# Antibody Fv variants against the probable Fe(2+)-trafficking protein

Target, the probable Fe(2+)-trafficking protein: MSRTIFCTFLQREAEGQDFQLYPGELGKRIYNEISKEAWAQWQHKQTMLINEKKLNMMNAEHRKLLEQEMVNFLFEGKEVHIEGYTPEDKK

Starting antibody Fv: VH: QITLKESGPTLVKPTQTLTLTCTFSGFSVSSSDVVLSWIRQPPGKALEWLASILFEVLKFYNPSLKSRLTVTKDTSKNQVVLTMTNMDPVDTATYYCARYRNTAFDYWGQGTLVTVSS VL: DIQMTQSPSSLSTSVGDRVTITCRASQDISDFLAWYQQKPGKAPKLLIYDADKLQSGVASRFSGSGSGTDFTFTISSLQPEDVATYFCQQSYTTELTFGQGTKLEIK

Modelled complex:
């Protein structure tokens, strides 16, 4: 039976992840508060951010930037902004 | 039934680049629920975490070694590859790959001893 | 980075004795601590995660406790097969670190 959690991103109950995979305290928060559906949306945005901002994962500052963008996207309701693109609906 | 196995050279000369491959079975590296890491242990010394790869693109590196390390994932082969440049005799160690799950490393490979000498 | 200091470095005791090993973190790591057993020539084996949770398949004589900076690993009654080196490891940050290890021997 899958875990049901209240997903902070979706603001409703949804299927949670099976295991904690992201390290540390932030990873625990993701496990408790972020559904599979929300995590998949972040994974898509993460790939776009890395490509669009030309992030180098060997660079510690780039890793911190990506982690902050993850927190903003999943927990703070901030829209991920892709360089040179402005969303048509800014709610 | 879950296994991880390290493979690669056991003897490397100083300044050469080490490439190690972790091959795993009983789970897929393409799964969104897999984090793999490389950890080394010099003879008689403490374990030292080297790098982790989460999904295809999210990677973390030991900051004291970051300029020398690259980790990549090949989902078609169920493999994770570590590259470490500019090897030195102090890098002589047993190199392990391990799966990270629920805040700890729950499965480890048998390890491979890499000796760095002229 | 977060430094993990284990105590003692080595210890020799008798079968049936209670064994206590400590691990101190250089900063508050909440309960993000794991304990591993490593026998000579073998890879580490996970015993305890999240400071006090027993890994599946691990004998109940092993336990862990603590939070914040001070952690304790206990073997309630030492068995001959418990001769090994024991390590703690923090997972509070993405830059994981291990303690230096405690070598356990039987008199």
């Amino acid at each position: 039976m899958s875990r049901t959690i209240f997903c902070t991103f979706l603001q409703r109950e949804a299927e949670g992840q099976d295991f904690q995979l992201y390290p540390g305290e932030l990873g625990k928060r993701i496990y408790n508060e972020i559904s599979k559906e929300a995590w998949a949306q972040w994974q898509h945005k993460q790939t776009m951010l890395i490509n669009e901002k030309k992030l180098n994962m060997m660079n510690a500052e780039h890793r911190k930037l990506l982690e902050q963008e993850m927190v903003n996207f999943l927990f703070e309701g901030k829209e991920v902004h892709i360089e040179g693109y402005t969303p048509e609906d800014k709610k | 039934q879950i296994t991880l196995k390290e493979s690669g050279p056991t003897l490397v000369k100083p300044t050469q680049t080490l490439t190690l491959t972790c091959t795993f079975s009983g789970f897929s590296v393409s799964s969104s629920d897999v984090v793999l890491s490389w950890i080394r242990q010099p003879p008689g010394k403490a374990l030292e975490w080297l790098a982790s790869i989460l999904f295809e693109v999210l990677k973390f590196y030991n900051p004291s070694l970051k300029s020398r390390l690259t980790v990549t994932k090949d989902t078609s082969k169920n493999q994770v590859v570590l590259t470490m440049t500019n090897m030195d005799p102090v890098d002589t160690a047993t190199y392990y790959c391990a799966r990270y799950r629920n805040t700890a490393f729950d499965y480890w490979g048998q390890g491979t001893l890499v000796t760095v000498s002229s | 980075d977060i430094q993990m200091t284990q105590s003692p470095s080595s210890l020799s005791t008798s079968v049936g004795d209670r064994v206590t090993i400590t691990c101190r973190a250089s900063q508050d790591i909440s309960d993000f601590l794991a304990w591993y057993q490593q026998k000579p020539g073998k890879a580490p084996k996970l015993l305890i995660y999240d400071a006090d949770k027993l890994q599946s398949g691990v004998a109940s004589r092993f336990s862990g406790s603590g939070s914040g900076t001070d952690f304790t690993f206990t073997i309630s009654s030492l068995q001959p097969e418990d001769v090994a080196t024991y390590f703690c490891q923090q997972s509070y940050t993405t830059e994981l670190t291990f303690g230096q290890g405690t070598k356990l021997e039987i008199k």

The site centers on a target loop running from Phe19 to Gly24, with helical residues such as Glu25, Lys28, Trp39 and Ile50 around it. Binder residues are marked HC (heavy chain) or LC (light chain), and unmarked numbered residues belong to the target. Numbering is sequential along each chain. All structures and binding effects described here are computed, not measured.

## 1. HC position 32

With glycine in place of HC Ser32, the model indicates impaired binding relative to the starting design. The serine, in CDR-H1, only grazes target Leu21, and the variant cannot be placed reliably on the target. So light a contact hardly explains the loss, although glycine may make the loop too flexible.

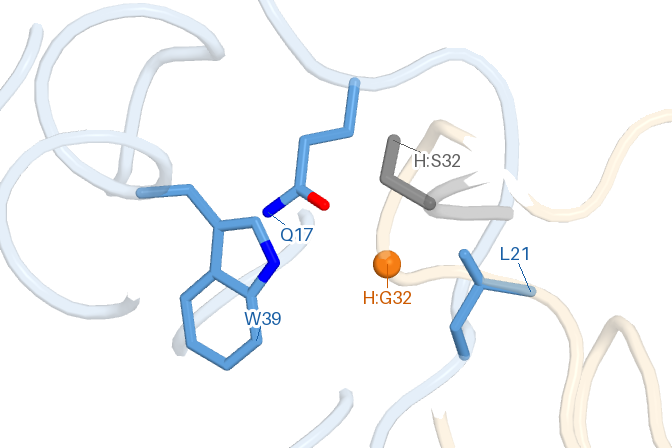
Glycine (orange) in place of HC Ser32 (gray), overlaid on the earlier pose, with target Gln17, Leu21 and Trp39 (blue). Each close-up shows one of several predicted models, with close polar atoms joined by dashes; the text goes by what most predictions agree on, which may be fewer bonds.

## 2. HC positions 60 and 102, LC position 50

Isoleucine in place of HC Phe60, histidine in place of HC Asn102 and leucine in place of LC Asp50 together seem to hurt predicted binding. Originally, the phenylalanine rests against Tyr22, the asparagine hydrogen-bonds to the Gln20 backbone, and the aspartate forms a salt bridge with Lys28. Leucine cannot supply that charge, but no dependable pose emerges and any of the mutations could be responsible.

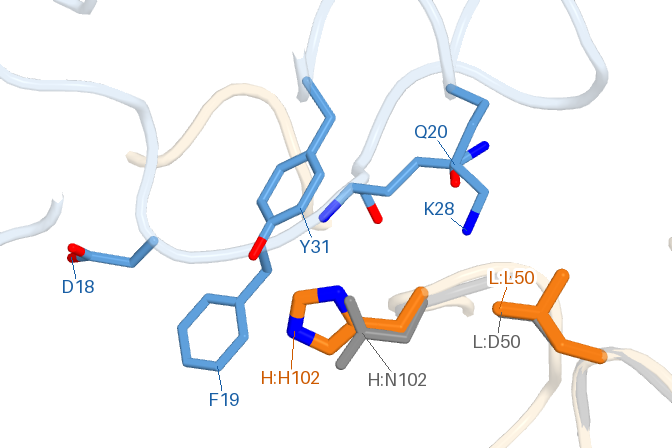
Histidine in place of HC Asn102 and leucine in place of LC Asp50, overlaid beside target Phe19, Gln20 and Lys28.

## 3. HC positions 33, 101 and 102

According to the structural model, lysine in place of HC Asp33, phenylalanine in place of HC Arg101 and methionine in place of HC Asn102 decrease binding. The aspartate brushes Phe19 and Leu21, while the arginine and asparagine both lie against Phe19. The variant's pose is uncertain. As in design 2, losing the asparagine's side-chain hydrogen bond to Gln20 may contribute.

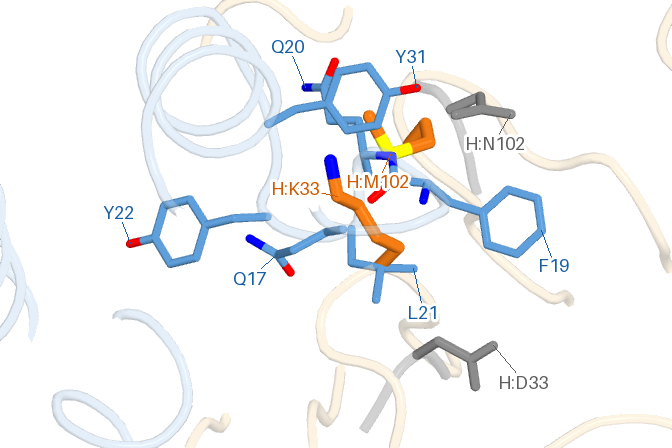
Methionine in place of HC Asn102 and lysine in place of HC Asp33, overlaid beside target Phe19, Gln20 and Leu21.

## 4. HC positions 32, 55 and 100

For proline in place of HC Ser32, glycine in place of HC Phe55 and valine in place of HC Tyr100, the predicted outcome is a gain of affinity. This design becomes the running best.

The phenylalanine's packing against Trp39 and Gln43 disappears, as does the tyrosine's against Pro23, and neither replacement holds a steady contact. However, HC Leu54 now meets Trp39, which the proline also touches lightly. Removing bulk may let CDR-H2 settle closer, and proline may stiffen CDR-H1, but the contributions cannot be separated.

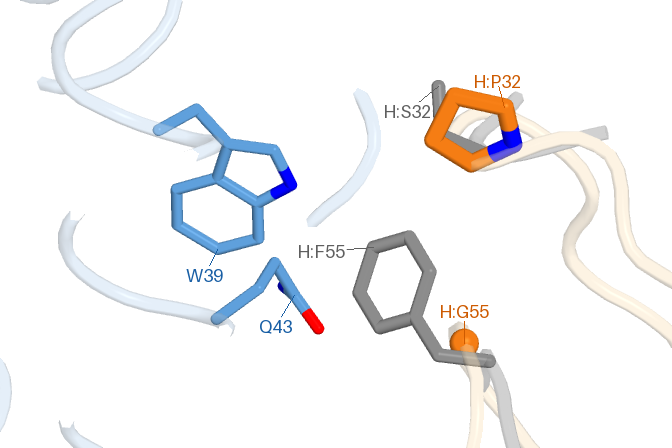
Glycine in place of HC Phe55 and proline in place of HC Ser32, with target Trp39 and Gln43.

## 5. HC positions 33 and 101, LC position 30

Glutamate in place of HC Asp33, tyrosine in place of HC Arg101 and histidine in place of LC Ser30 leave the Fv a much weaker predicted binder. In the running best, the aspartate contacts Leu21 near the like-charged Asp18, the arginine lies on Phe19, and the serine hydrogen-bonds to Glu25. A longer acid might increase repulsion from Asp18, though no reliable pose is available to show it.

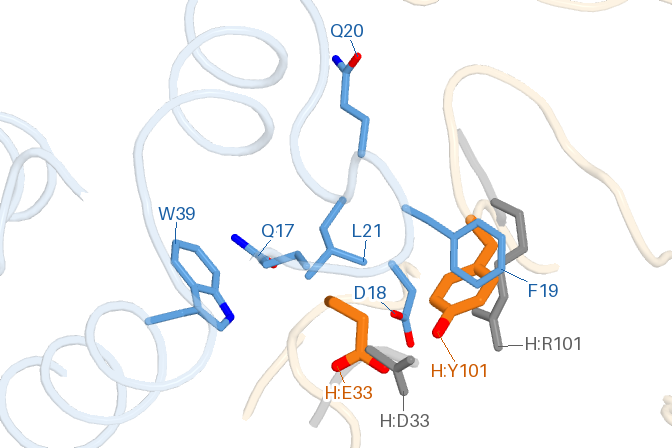
Glutamate in place of HC Asp33 and tyrosine in place of HC Arg101, overlaid beside target Asp18, Phe19 and Leu21.

## 6. HC position 58

For valine in place of HC Leu58, the computed verdict is far worse binding. The leucine, in CDR-H2, nestles against Tyr22 and Gln46, whereas the variant has no well-defined pose. Valine is also hydrophobic but is shorter and branches nearer the backbone, which suggests that reach and shape matter here.

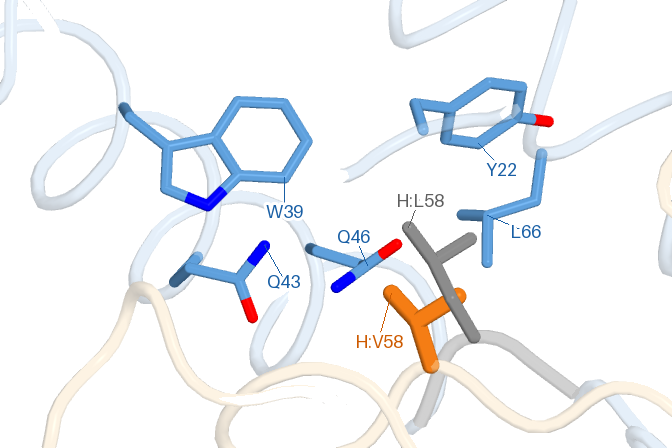
Valine in place of HC Leu58, with target Tyr22, Trp39 and Gln46.

## 7. HC position 100

With threonine in place of HC Val100, the model indicates improved binding, and this design becomes the running best. Neither residue touches the target consistently, so contacts do not explain the gain. The two are similar in shape, and threonine's hydroxyl may help support the conformation of CDR-H3.

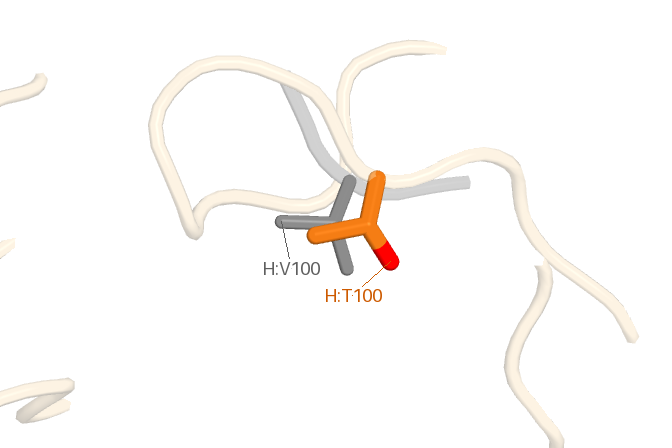
Threonine in place of HC Val100, with no target residue near enough to be drawn.

## 8. HC positions 59 and 100, LC position 95

Proline in place of HC Lys59, valine in place of HC Thr100 and proline in place of LC Glu95 appear to hurt predicted binding severely. The lysine skims Met57 and Arg63, and the glutamate forms a salt bridge with Arg63. The variant, which cannot be positioned with confidence, gives up that acid and reverses the mutation of design 7. The prolines may also distort their loops.

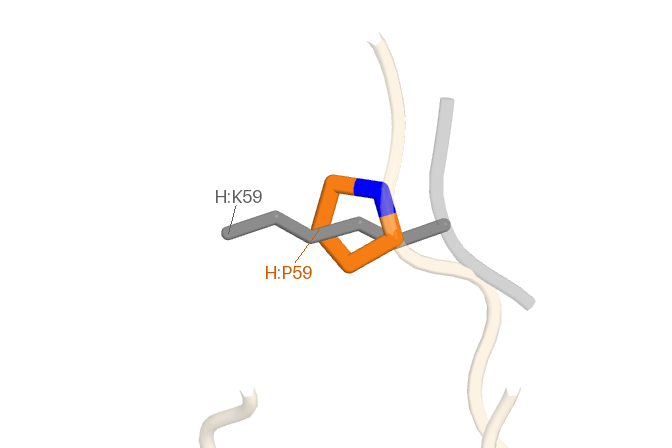
Proline in place of HC Lys59, overlaid on the earlier pose, with no target residue near enough to be drawn.

## 9. HC positions 57 and 103, LC position 94

According to the model, aspartate in place of HC Val57, alanine in place of HC Thr103 and serine in place of LC Thr94 greatly decrease binding. The valine sits against Gln46 and Ile50, HC Thr103 against Gln20 and Pro23, and LC Thr94 against Tyr22 and Pro23. No trustworthy pose results. A charge beside hydrophobic Ile50 and reduced packing on the target loop are both plausible costs.

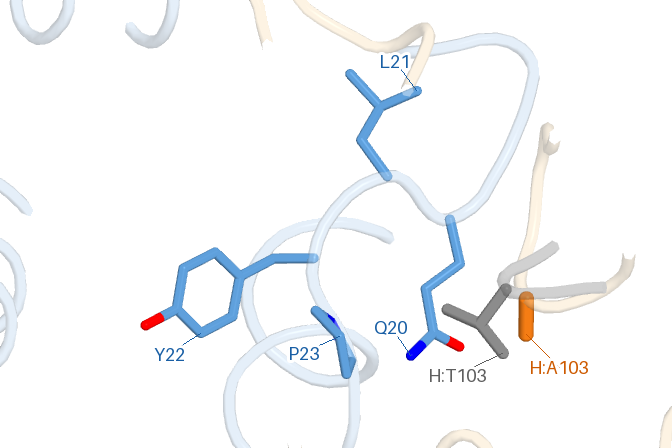
Alanine in place of HC Thr103, overlaid beside target Gln20, Leu21, Tyr22 and Pro23.

## 10. HC position 55, LC positions 32 and 95

For asparagine in place of HC Gly55, histidine in place of LC Phe32 and glutamine in place of LC Glu95, the predicted outcome is a large loss of affinity. The asparagine gains a hydrogen bond to Gln43, and the histidine gains one to Glu25 while retaining contact with Gly24 and Lys28. However, the Arg63 salt bridge is lost and the pose shifts: HC Val35 leaves Leu21, and HC Leu54 leaves Leu21 and Trp39. These losses apparently outweigh the new bonds.

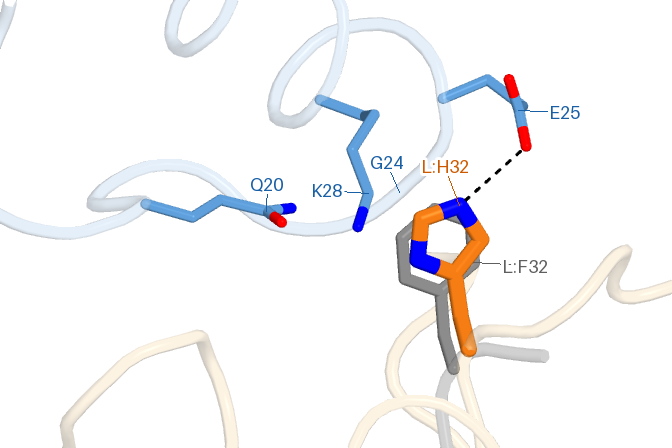
Histidine in place of LC Phe32, with target Gly24, Glu25 and Lys28.

## 11. HC position 33, LC positions 30 and 32

Threonine in place of HC Asp33, asparagine in place of LC Ser30 and aspartate in place of LC Phe32 yield a weaker predicted binder. The threonine keeps the Leu21 contact without a charge near Asp18, and the asparagine preserves the hydrogen bond to Glu25. The new aspartate trades the ring's packing on Gly24, Glu25 and Lys28 for a salt bridge to Lys28. HC Val35 also loses Leu21 and HC Leu58 loses Gln46, so diminished packing may be the cause.

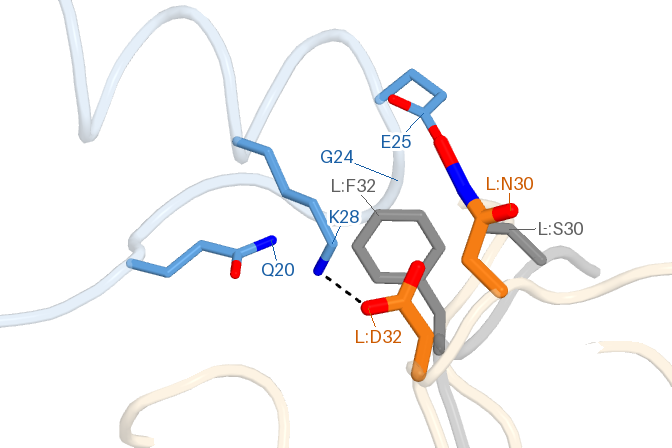
Aspartate in place of LC Phe32 and asparagine in place of LC Ser30, with target Glu25 and Lys28.

## 12. LC positions 30, 32 and 94

For lysine in place of LC Ser30, asparagine in place of LC Phe32 and tyrosine in place of LC Thr94, the computed verdict is better binding. This design becomes the running best.

The lysine lies against Glu25, replacing the serine's hydrogen bond. The asparagine, able to both donate and accept, hydrogen-bonds to Glu25 and Lys28 where the ring only packed. The tyrosine exchanges the threonine's contacts with Tyr22 and Pro23 for a hydrogen bond to Arg63. Together these appear to outweigh some costs: LC Asp31 approaches the like-charged Glu25, HC Leu54 loses Trp39, and HC Leu58 loses Gln46.

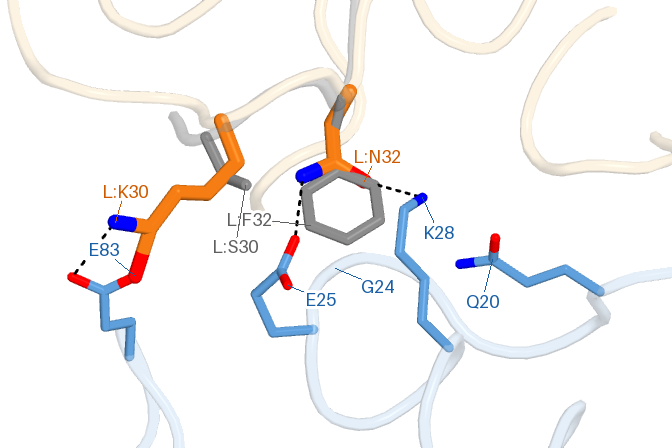
Asparagine in place of LC Phe32 and lysine in place of LC Ser30, with target Glu25 and Lys28.

## 13. HC positions 33, 54 and 55

With phenylalanine in place of HC Asp33, asparagine in place of HC Leu54 and histidine in place of HC Gly55, the model indicates severely impaired binding. The aspartate contacts Leu21, the leucine covers Leu21 and Tyr22, and the glycine just reaches Gln43. The variant's placement is unresolved, but a polar group on this hydrophobic patch, or crowding by the larger rings, could account for the loss.

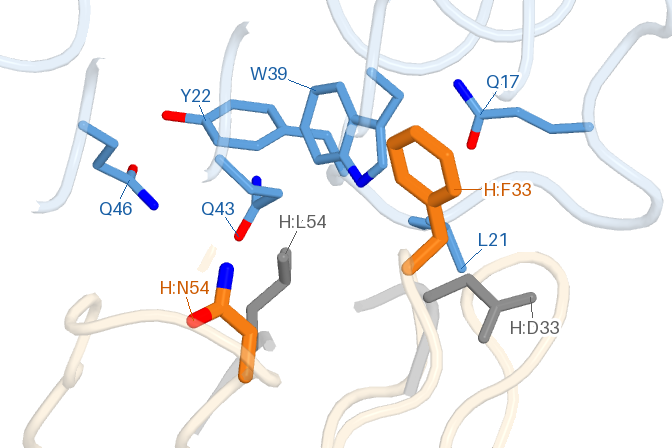
Phenylalanine in place of HC Asp33 and asparagine in place of HC Leu54, overlaid beside target Leu21, Tyr22 and Trp39.

## 14. LC position 93

Glutamate in place of LC Thr93 seems to hurt predicted binding greatly. Both residues make only glancing contact with Pro23. Elsewhere, LC Tyr92 gains a backbone hydrogen bond with Gly24, LC Tyr94 meets Pro23, and HC Leu58 regains Gln46. However, HC Leu54 and HC Leu58 both lose Tyr22, and HC Lys59 loses Met57, suggesting an indirect cost to HC packing.

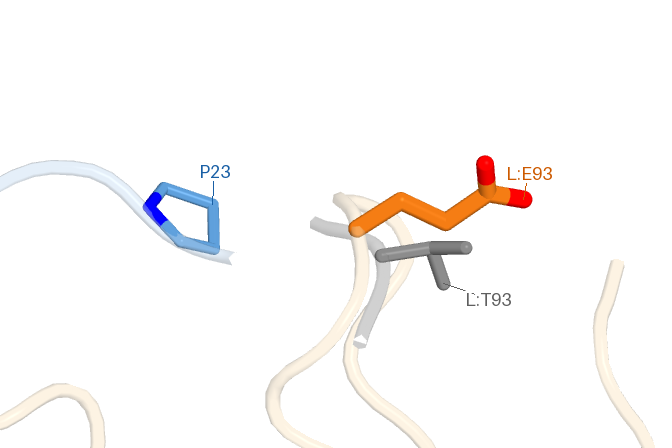
Glutamate in place of LC Thr93, with target Pro23.

## 15. HC position 103

According to the model, isoleucine in place of HC Thr103 decreases binding. The threonine rests on Gln20, while isoleucine extends along the loop from Gln20 to Pro23. HC Leu54 moves from Tyr22 to Trp39, and LC Tyr92 and LC Tyr94 gain the same contacts as in design 14. The shared loss at Tyr22 may matter more than the added contacts.

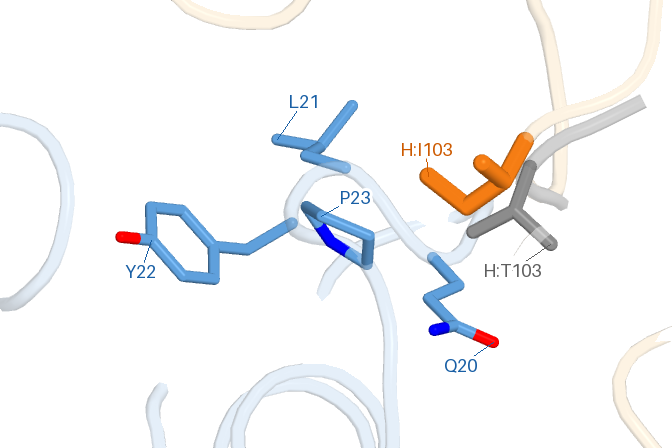
Isoleucine in place of HC Thr103, with target Gln20, Leu21, Tyr22 and Pro23.

## The best design and what the target favors

Design 12 ranks highest, with far better predicted binding than the start: VH: QITLKESGPTLVKPTQTLTLTCTFSGFSVSSPDVVLSWIRQPPGKALEWLASILGEVLKFYNPSLKSRLTVTKDTSKNQVVLTMTNMDPVDTATYYCARTRNTAFDYWGQGTLVTVSS VL: DIQMTQSPSSLSTSVGDRVTITCRASQDIKDNLAWYQQKPGKAPKLLIYDADKLQSGVASRFSGSGSGTDFTFTISSLQPEDVATYFCQQSYTYELTFGQGTKLEIK

It carries HC Pro32, HC Gly55, HC Thr100, LC Lys30, LC Asn32 and LC Tyr94, and its interface is modelled with confidence.

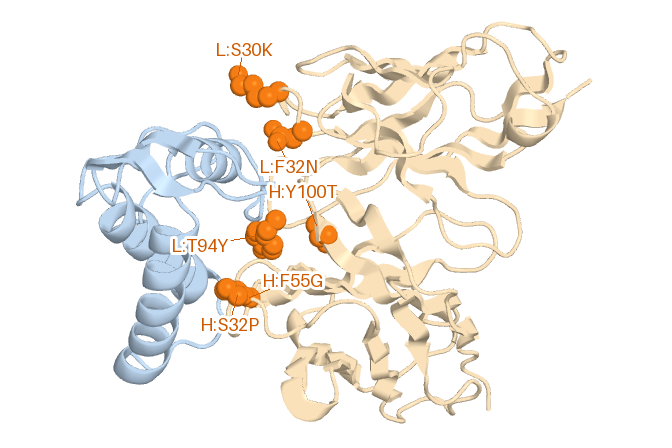
The final complex, with the target pale blue, the binder pale orange and side chains that differ from the start as orange spheres.

The predictions favor hydrophobic cover for Leu21 and Tyr22, supplied by HC Val35, HC Leu54, HC Leu58 and HC Phe60, with HC Val57 against Ile50. In CDR-H3, they favor keeping HC Arg101 on Phe19, HC Asn102 bonded to the Gln20 backbone, and threonine at HC positions 100 and 103. At the charged edge of the site, they favor polar partners: a neutral amide at LC position 32 bridging Glu25 and Lys28, LC Asp31 and LC Asp50 paired with Lys28, and LC Tyr94 reaching Arg63.

Single mutations argue against glycine at HC position 32, valine at HC position 58, isoleucine at HC position 103 and glutamate at LC position 93. Combined mutations argue, less decisively, against replacing HC Asn102 or putting polar residues at HC positions 54 and 57. Throughout, predicted binding falls when new contacts come at the expense of HC packing on Leu21 or Tyr22.